# Swapping side chains in a minibinder for a phage tail assembly chaperone

The target is the phage tail assembly chaperone protein (E, or 41 or 14) from Cohaesibacter, possibly a single domain of it.

Target sequence: MQINELTGEVSVTLGGKDFTLQATLPRVAALMAELQISGLKQLHFMAAVHDPRLTYAGIKCLAGPDSKGAADGLLFGATSEEADAAIVAALAAGMPEAKSQPGKPGGEATASPSDA

Starting minibinder: SLSKQEKEDIETLKKLEKIRKRLMANPGNTDISDEEFEIILKAKLVAARKQSGELVKQVEKLMKVYKEHPEYYNQ

Folding the sequences together gives this model.
């Protein structure tokens, strides 16, 4: 598994097939819609328990167009830990880096962490 | 003869199974508490240690982001 921290792309070989995963906003939205969930906590829960619905939907939705169709060929028990690890790595690489300052990472929120 | 880390990892995975059973018993309620989510992230760390140090770094990044910006994970 190779992780590009600059782009958030995760390259992984699953069941002899190469996938490039990336947690872009539309791909994460499609993943959440397919699983009918409303939050990121549940995505991480399903990955932690190796739920095959997350494994399949995660690879399918986060894969780029060149590898997306190959997800249907993945064998159930042979890939779930590696696949779920890749999904989690892609979700992590898609998050803004943690900062030492409190508050949001430079959004349209308050310009200062302190407020009355 | 289990190490302290292995004993803690077993307890983490037992707590994860408890969360799974609660969610299965209540399929209409998908809320995950902050306390439960910390257990979920620790369980990912258990799995990551078995695979690679690079995955450990990614899970630790998630744990740090969650600690500093829990609002990103609001449901």
């Amino acid at each position: 598994m190779q992780i590009n921290e600059l782009t958030g792309e995760v390259s992984v070989t699953l069941g002899g097939k190469d996938f490039t995963l990336q947690a872009t906003l539309p791909r994460v939205a499609a993943l959440m819609a397919e699983l009918q969930i409303s939050g990121l906590k549940q995505l991480h829960f399903m990955a932690a328990v190796h739920d095959p619905r997350l494994t399949y939907a995660g690879i399918k939705c986060l894969a780029g167009p060149d590898s997306k169709g190959a997800a249907d060929g993945l064998l159930f028990g042979a890939t779930s830990e590696e696949a779920d690890a890749a999904i989690v790595a892609a979700l992590a690489a898609g998050m803004p880096e943690a900062k030492s300052q409190p508050g949001k990472p430079g959004g349209e929120a308050t310009a200062s962490p302190s407020d009355a | 003869s289990l190490s302290k880390q292995e004993k803690e990892d077993i307890e983490t995975l037992k707590k994860l199974e408890k969360i799974r059973k609660r969610l299965m018993a209540n399929p209409g309620n998908t809320d995950i508490s902050d306390e439960e989510f910390e257990i979920i992230l620790k369980a990912k760390l258990v799995a990551a240690r078995k695979q690679s140090g690079e995955l450990v770094k990614q899970v630790e990044k998630l744990m740090k982001v969650y600690k500093e910006h829990p609002e990103y994970y609001n449901q």

Every structure and binding outcome described here is computed, not measured in an experiment.

## Ile32 to Asn, Tyr66 to Val and Gln75 to Glu

The first candidate swaps Ile32 to Asn, Tyr66 to Val and Gln75 to Glu, and predicted binding is about the same. Asn32, in a binder loop, keeps isoleucine's backbone hydrogen bond to target Lys41 and still rests against Lys41 and Phe45. Val66 gives up a faint contact with Lys41, while Glu75 gains a hydrogen bond to target Ser38. The starting design remains the running best.

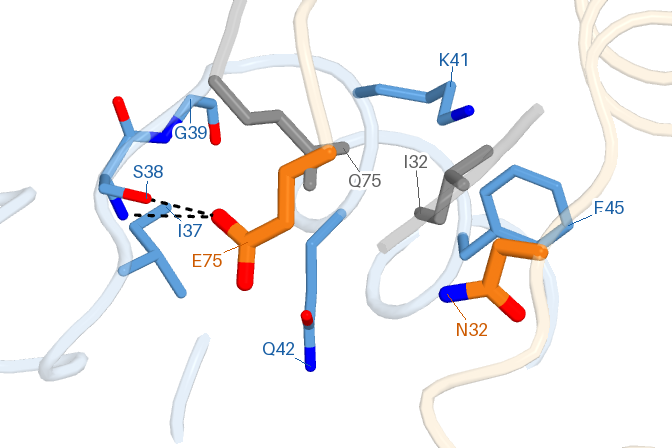
Ile32 to Asn and Gln75 to Glu near target Ser38, Lys41 and Phe45, with old side chains gray, new ones orange and target residues blue. Only one of the repeated predictions is pictured each time, with dashes for its possible hydrogen bonds; some don't hold up in repeat predictions, and the text doesn't count them.

## Glu54 to Tyr

Swapping Glu54 to Tyr is predicted to diminish binding. The glutamate, in the binder's third helix, only grazes target Ile3, yet with tyrosine the complex cannot be modelled reliably. So light a contact does not explain the loss, and the swap is dropped.

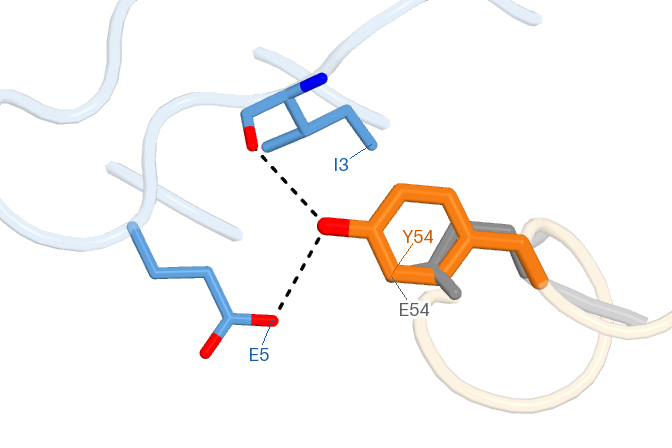
Glu54 to Tyr beside target Ile3 and Glu5.

## Gln51 to Ile

Gln51 to Ile leaves computed binding essentially level. From the second helix, the glutamine brushes target Glu81, Glu82 and Ala85, and isoleucine brushes only Glu81 and Ala85. A hydrophobic side chain probably finds little to bury at this acidic edge, and the running best stands.

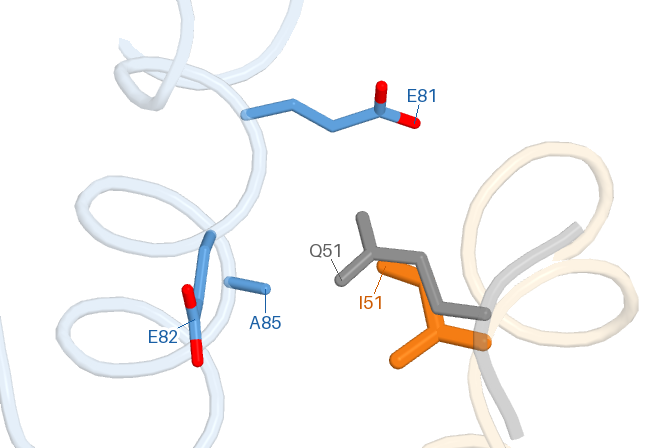
Gln51 to Ile near target Glu81, Glu82 and Ala85.

## Arg20 to Asn, Ile40 to Pro and Glu71 to Asp

Together, Arg20 to Asn, Ile40 to Pro and Glu71 to Asp bring a large predicted loss, with no dependable binding position. In the running best, Arg20 lies against target Phe45 and Val49, Ile40 against His44 and Phe45, and Glu71 makes no lasting contact. Proline could disrupt the second helix, though the other swaps may contribute. None is kept.

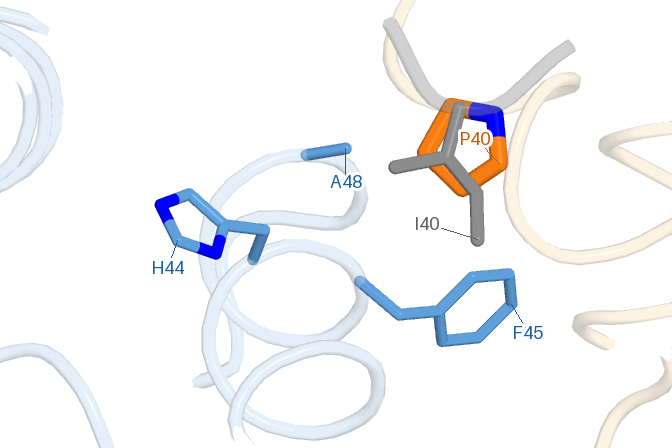
Ile40 to Pro beside target His44, Phe45 and Ala48.

## Phe37 to Val and Ile40 to Lys

With Phe37 to Val and Ile40 to Lys, predicted binding is far weaker and the binder's placement is uncertain. The original pair, both on the second helix, covers target Lys41, His44 and Phe45. Shrinking one and charging the other plausibly spoils that hydrophobic cover, so the pair stays as it was.

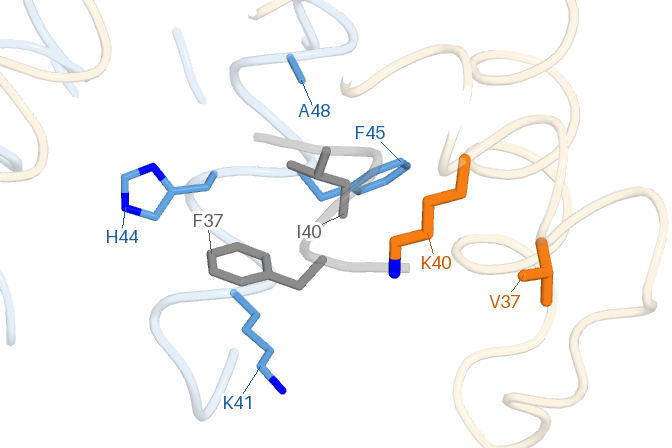
Phe37 to Val and Ile40 to Lys, laid onto the earlier design's pose, with target Lys41, His44 and Phe45.

## Ile19 to Ser and Lys61 to Arg

Ile19 to Ser and Lys61 to Arg make no appreciable difference to predicted binding. Ser19 loses contact with target Phe45, which binder Met24 and Pro27 now reach. Lys61 has a salt bridge to target Glu5 and a hydrogen bond to the Ala92 backbone, whereas arginine pairs with Glu97 and touches Ala98. These exchanges may cancel out, and neither swap is adopted.

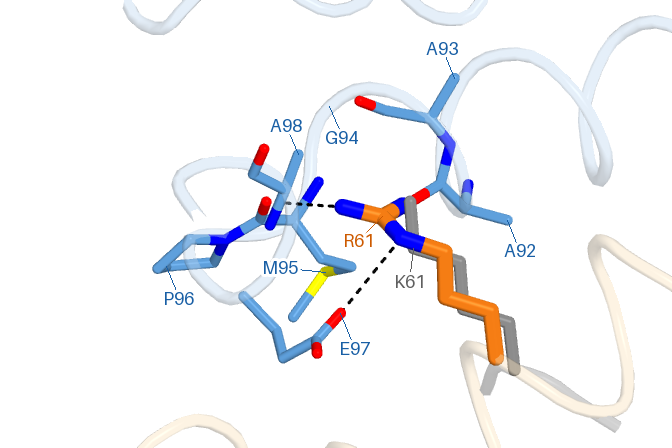
Lys61 to Arg beside the target stretch from Ala92 to Ala98.

## Tyr73 to Asp and Gln75 to Tyr

Computed binding goes down sharply with Tyr73 to Asp and Gln75 to Tyr, and no convincing arrangement emerges. In the binder's tail, Tyr73 lies across target Leu40, Lys41 and Met95, while Gln75 merely skims the target. Trading the ring at 73 for a small acid is the likelier cause, though it is not tested alone. Both swaps are discarded.

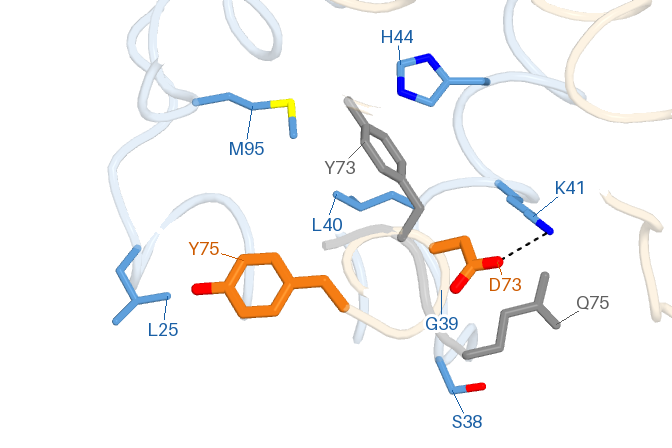
Tyr73 to Asp and Gln75 to Tyr near target Leu40, Lys41 and Met95.

## Gln58 to Lys and Tyr72 to Ala

This candidate combines Gln58 to Lys with Tyr72 to Ala, for a predicted loss. Lys58 keeps glutamine's contacts with target Ile3 and Ala92 and turns its hydrogen bond with Glu5 into a salt bridge. Ala72 gives up tyrosine's contact with target Pro96 and hardly reaches Leu40. A new salt bridge does not ensure progress, and the running best is unchanged.

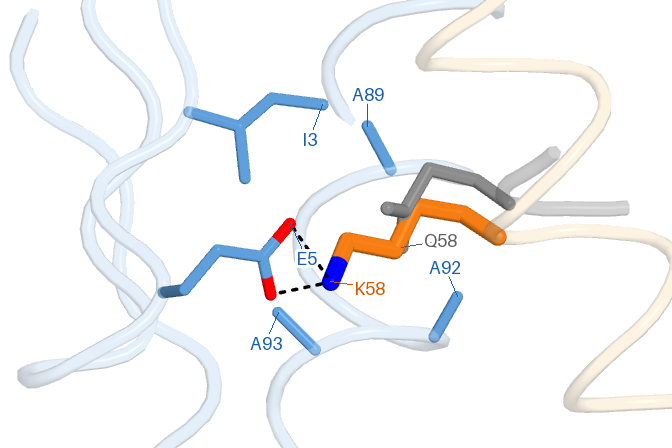
Gln58 to Lys among target Ile3, Glu5 and Ala92.

## His69 to Gly

Predicted binding is weaker after His69 to Gly, and the binding position is in doubt. This loop histidine has no persistent target contact, so contacts offer no explanation. Glycine might loosen the tail that carries binder Tyr72 and Tyr73. Histidine stays.

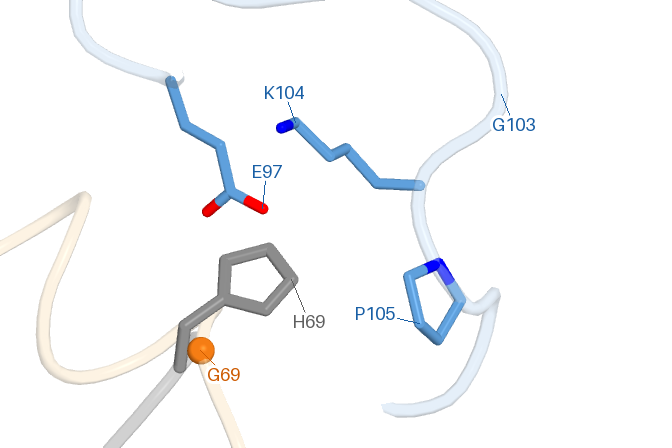
His69 to Gly with target Glu97, Lys104 and Pro105.

## Gln51 to Arg and Glu68 to Tyr

Gln51 to Arg with Glu68 to Tyr is predicted to boost binding. Both positions remain marginal, with Arg51 skimming target Glu81, Glu82 and Ala85, and Tyr68 skimming Ala98 and Lys99. Binder Lys61, however, now rests on target Ala92 and Met95 and hydrogen bonds to the Met95 backbone. Arginine may suit the nearby acids, but neither swap can be credited separately. This candidate becomes the running best.

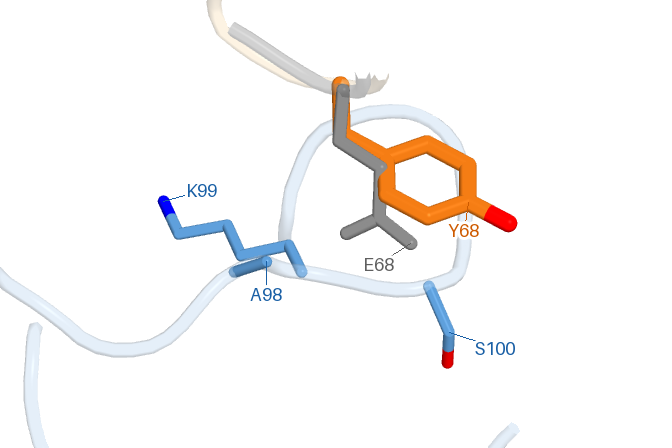
Glu68 to Tyr near target Ala98, Lys99 and Ser100.

## Val65 to Tyr

On its own, Val65 to Tyr makes computed binding go down. Valine, in the third helix, touches target Met95, and tyrosine reaches Pro96 as well. But binder Tyr72 loses Pro96 and Tyr73 loses target His44, suggesting that in this setting the ring displaces its neighbors. The candidate is set aside.

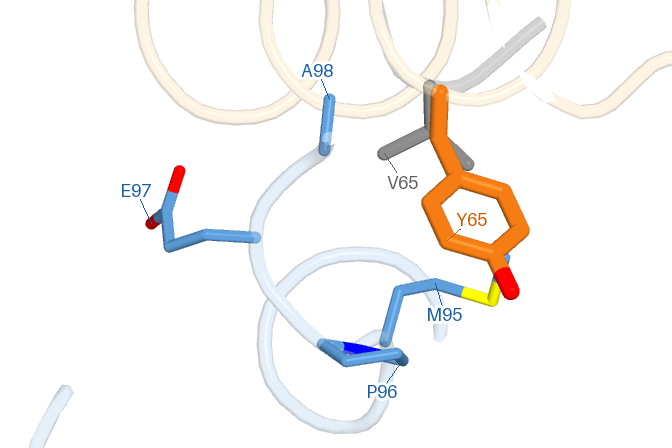
Val65 to Tyr against target Met95 and Pro96.

## Gln58 to Met, Leu62 to Met and Val65 to Tyr

Combining Gln58 to Met, Leu62 to Met and Val65 to Tyr yields a predicted gain. Met58 gives up the hydrogen bond to target Glu5 and lies against Ile3, Glu5, Ala92 and Ala93. Met62 keeps leucine's contacts with target His44 and Ala92 and adds Val88 and Met95. Tyr65 now runs along the target loop from Met95 to Ala98.

Because Tyr65 alone is a predicted loss, one or both methionines appear to matter, perhaps because their flexible chains let the helix settle differently. All three swaps enter the running best.

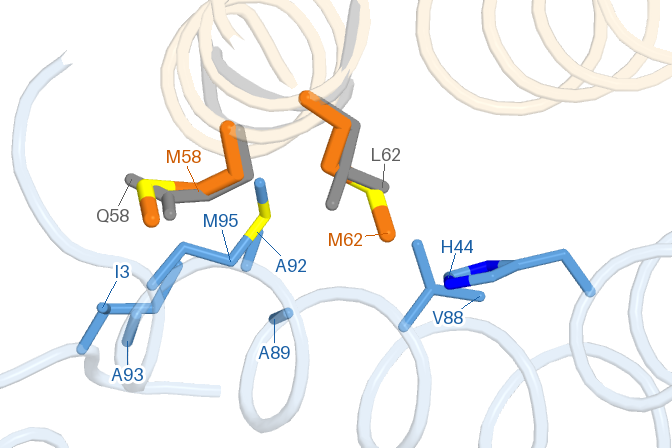
Gln58 to Met and Leu62 to Met among target Ile3, His44, Val88, Ala92 and Met95.

## Lys44 to Leu

With Lys44 to Leu, predicted binding is much stronger. The lysine, in the second helix, hydrogen bonds to target His44 and lies against His44, Ala48 and Val88. Leucine forgoes those bonds and nestles against His44, Ala47 and Ala48, while binder Met62 gains contact with target Leu91. Burying a charge in this largely nonpolar spot probably costs more than the hydrogen bonds return. Leu44 joins the running best.

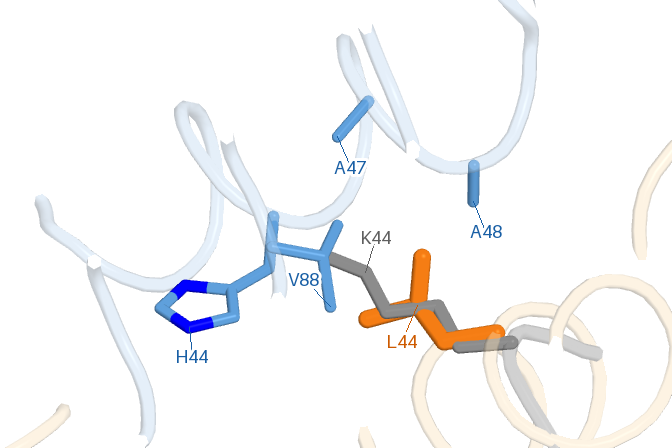
Lys44 to Leu beside target His44, Ala47, Ala48 and Val88.

## Leu23 to Phe, Met62 to Phe and Tyr72 to Met

A large predicted loss follows Leu23 to Phe, Met62 to Phe and Tyr72 to Met. Phe23 touches target Phe45 as leucine does, and Met72 keeps Met95 but loses Leu40. Phe62 retains target His44 and Met95 while losing Val88, Leu91 and Ala92. A rigid ring may fit poorly where methionine can bend, although the swap is not isolated. The running best holds.

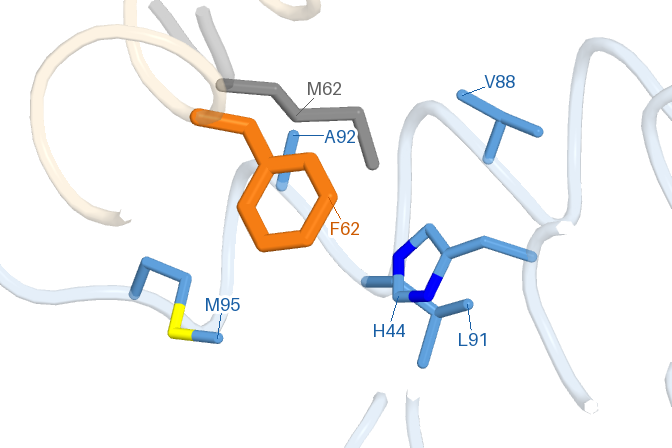
Met62 to Phe with target His44, Val88, Leu91, Ala92 and Met95.

## Arg20 to Trp, Glu54 to Asp and Tyr72 to Ala

Arg20 to Trp, Glu54 to Asp and Tyr72 to Ala are predicted to diminish binding greatly. The old residues touch target Phe45, Ile3 and the Leu40 and Met95 pair, respectively, and no replacement makes a stable contact. The binder shifts, pulling its Leu44 off target His44 and its Met58 off Ala92. Blame cannot be divided, and all three swaps are dropped.

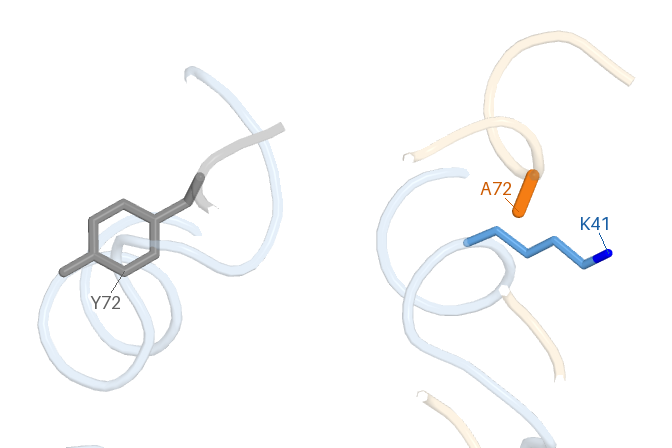
Tyr72 to Ala near target Lys41, with the old binder laid onto the new pose.

## Ile40 to Trp and Glu54 to Tyr

Computed binding goes far down with Ile40 to Trp and Glu54 to Tyr, leaving no trustworthy model of the complex. Tryptophan may be too bulky for isoleucine's place against target His44 and Phe45. However, Tyr54, which replaces a contact with target Ile3, has already given a predicted loss alone. Neither swap is retained.

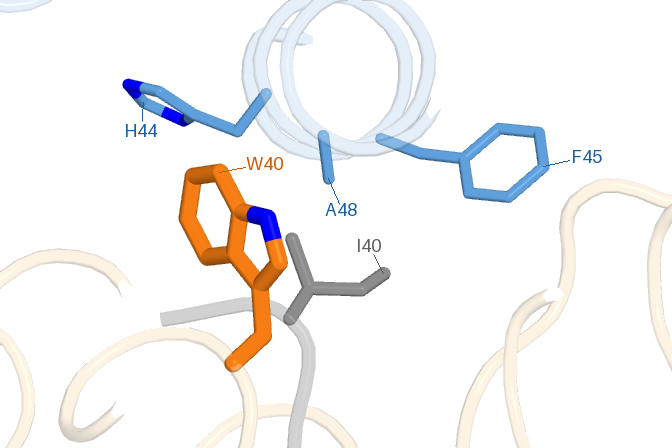
Ile40 to Trp beside target His44, Phe45 and Ala48.

## Arg20 to Tyr, Tyr65 to Leu and Tyr72 to Met

Predicted binding hardly moves with Arg20 to Tyr, Tyr65 to Leu and Tyr72 to Met. Tyr20 preserves the contact with target Phe45, Leu65 keeps Met95, Pro96 and Ala98 but loses Glu97, and Met72 trades Leu40 for Pro96. Other sizeable hydrophobic side chains thus seem acceptable here, but the running best is not replaced.

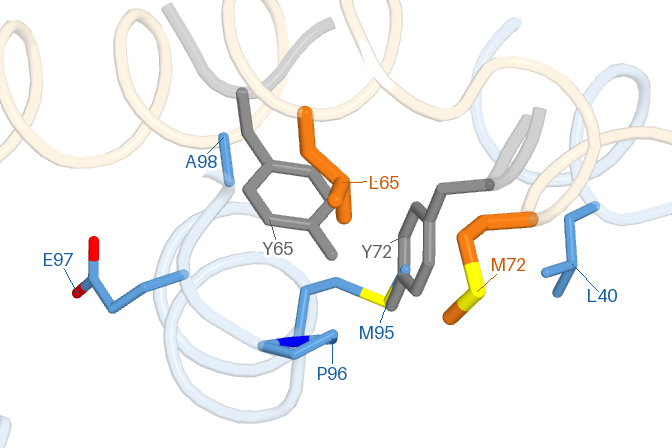
Tyr65 to Leu and Tyr72 to Met near target Leu40, Met95, Pro96 and Ala98.

## Leu16 to Phe and Met62 to Arg

Leu16 to Phe with Met62 to Arg leaves predicted binding much weaker. Phe16 keeps leucine's contacts with target Phe45, Ala48 and Val49. Arg62 hydrogen bonds to target His44 but loses Val88 and Leu91, and binder Lys61 loses its hydrogen bonds to the target backbone. A charge in this hydrophobic pocket is the likelier problem, and both swaps are rejected.

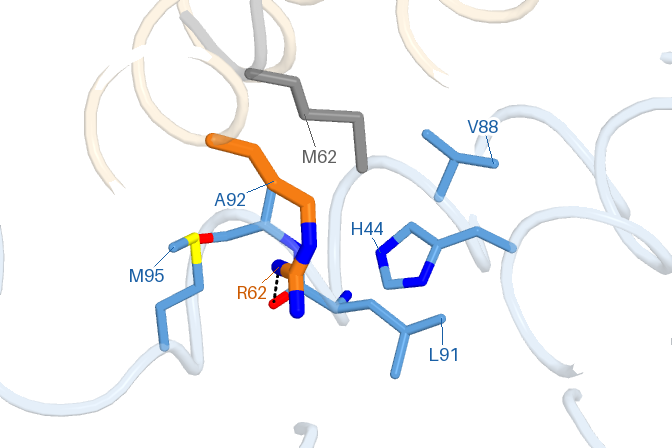
Met62 to Arg among target His44, Val88, Leu91, Ala92 and Met95.

## Asn74 to Asp

Asn74 to Asp has little effect on computed binding. The tail residue's hydrogen bond to target Lys41 becomes a salt bridge, and binder Lys61 forms one with target Glu97. Such charge pairs may add little where water competes for them, and the swap is not carried forward.

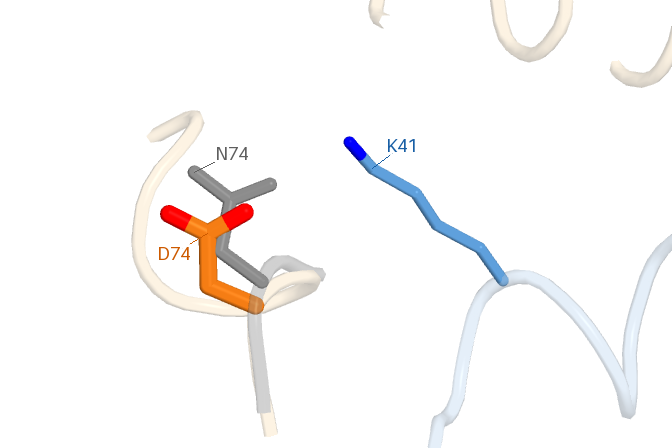
Asn74 to Asp beside target Lys41.

## The final design

The best design overall carries Lys44 to Leu, Gln51 to Arg, Gln58 to Met, Leu62 to Met, Val65 to Tyr and Glu68 to Tyr. Its predicted binding is far stronger than the starting design's, and its interface is modelled with confidence.

Final sequence: SLSKQEKEDIETLKKLEKIRKRLMANPGNTDISDEEFEIILKALLVAARKRSGELVKMVEKMMKYYKYHPEYYNQ

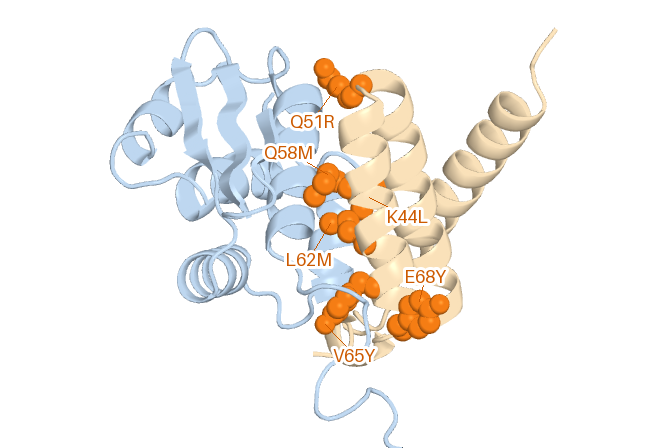
The final complex, with the target pale blue, the binder pale orange and side chains that differ from the start as orange spheres.

## What this target wants from a binder

The predictions favor hydrophobic cover on the target helix bearing His44 and Phe45, supplied by binder Leu16, Leu23, Phe37, Ile40 and Leu44. Leucine in place of lysine at 44 gives the clearest single predicted gain. Around target Ile3 and the stretch from Val88 to Met95, they favor flexible, nonpolar methionines at 58 and 62, accompanied by tyrosine or perhaps leucine at 65. In the binder's tail, they favor keeping Tyr73 and a sizeable residue at 72 against target Leu40 and Met95.

Polar contacts belong at the rim, where binder Asp34 and Asn74 meet target Lys41 and binder Lys61 bonds to the target backbone. Arg51 and Tyr68 are favored as a pair, but extra salt bridges bring no evident predicted benefit.

The predictions argue against Tyr54, Gly69, and Tyr65 without the methionines. With less certainty, since these swaps come in groups, they also disfavor a charge or ring at 62, proline, lysine or tryptophan at 40, and small residues at 37, 72 or 73.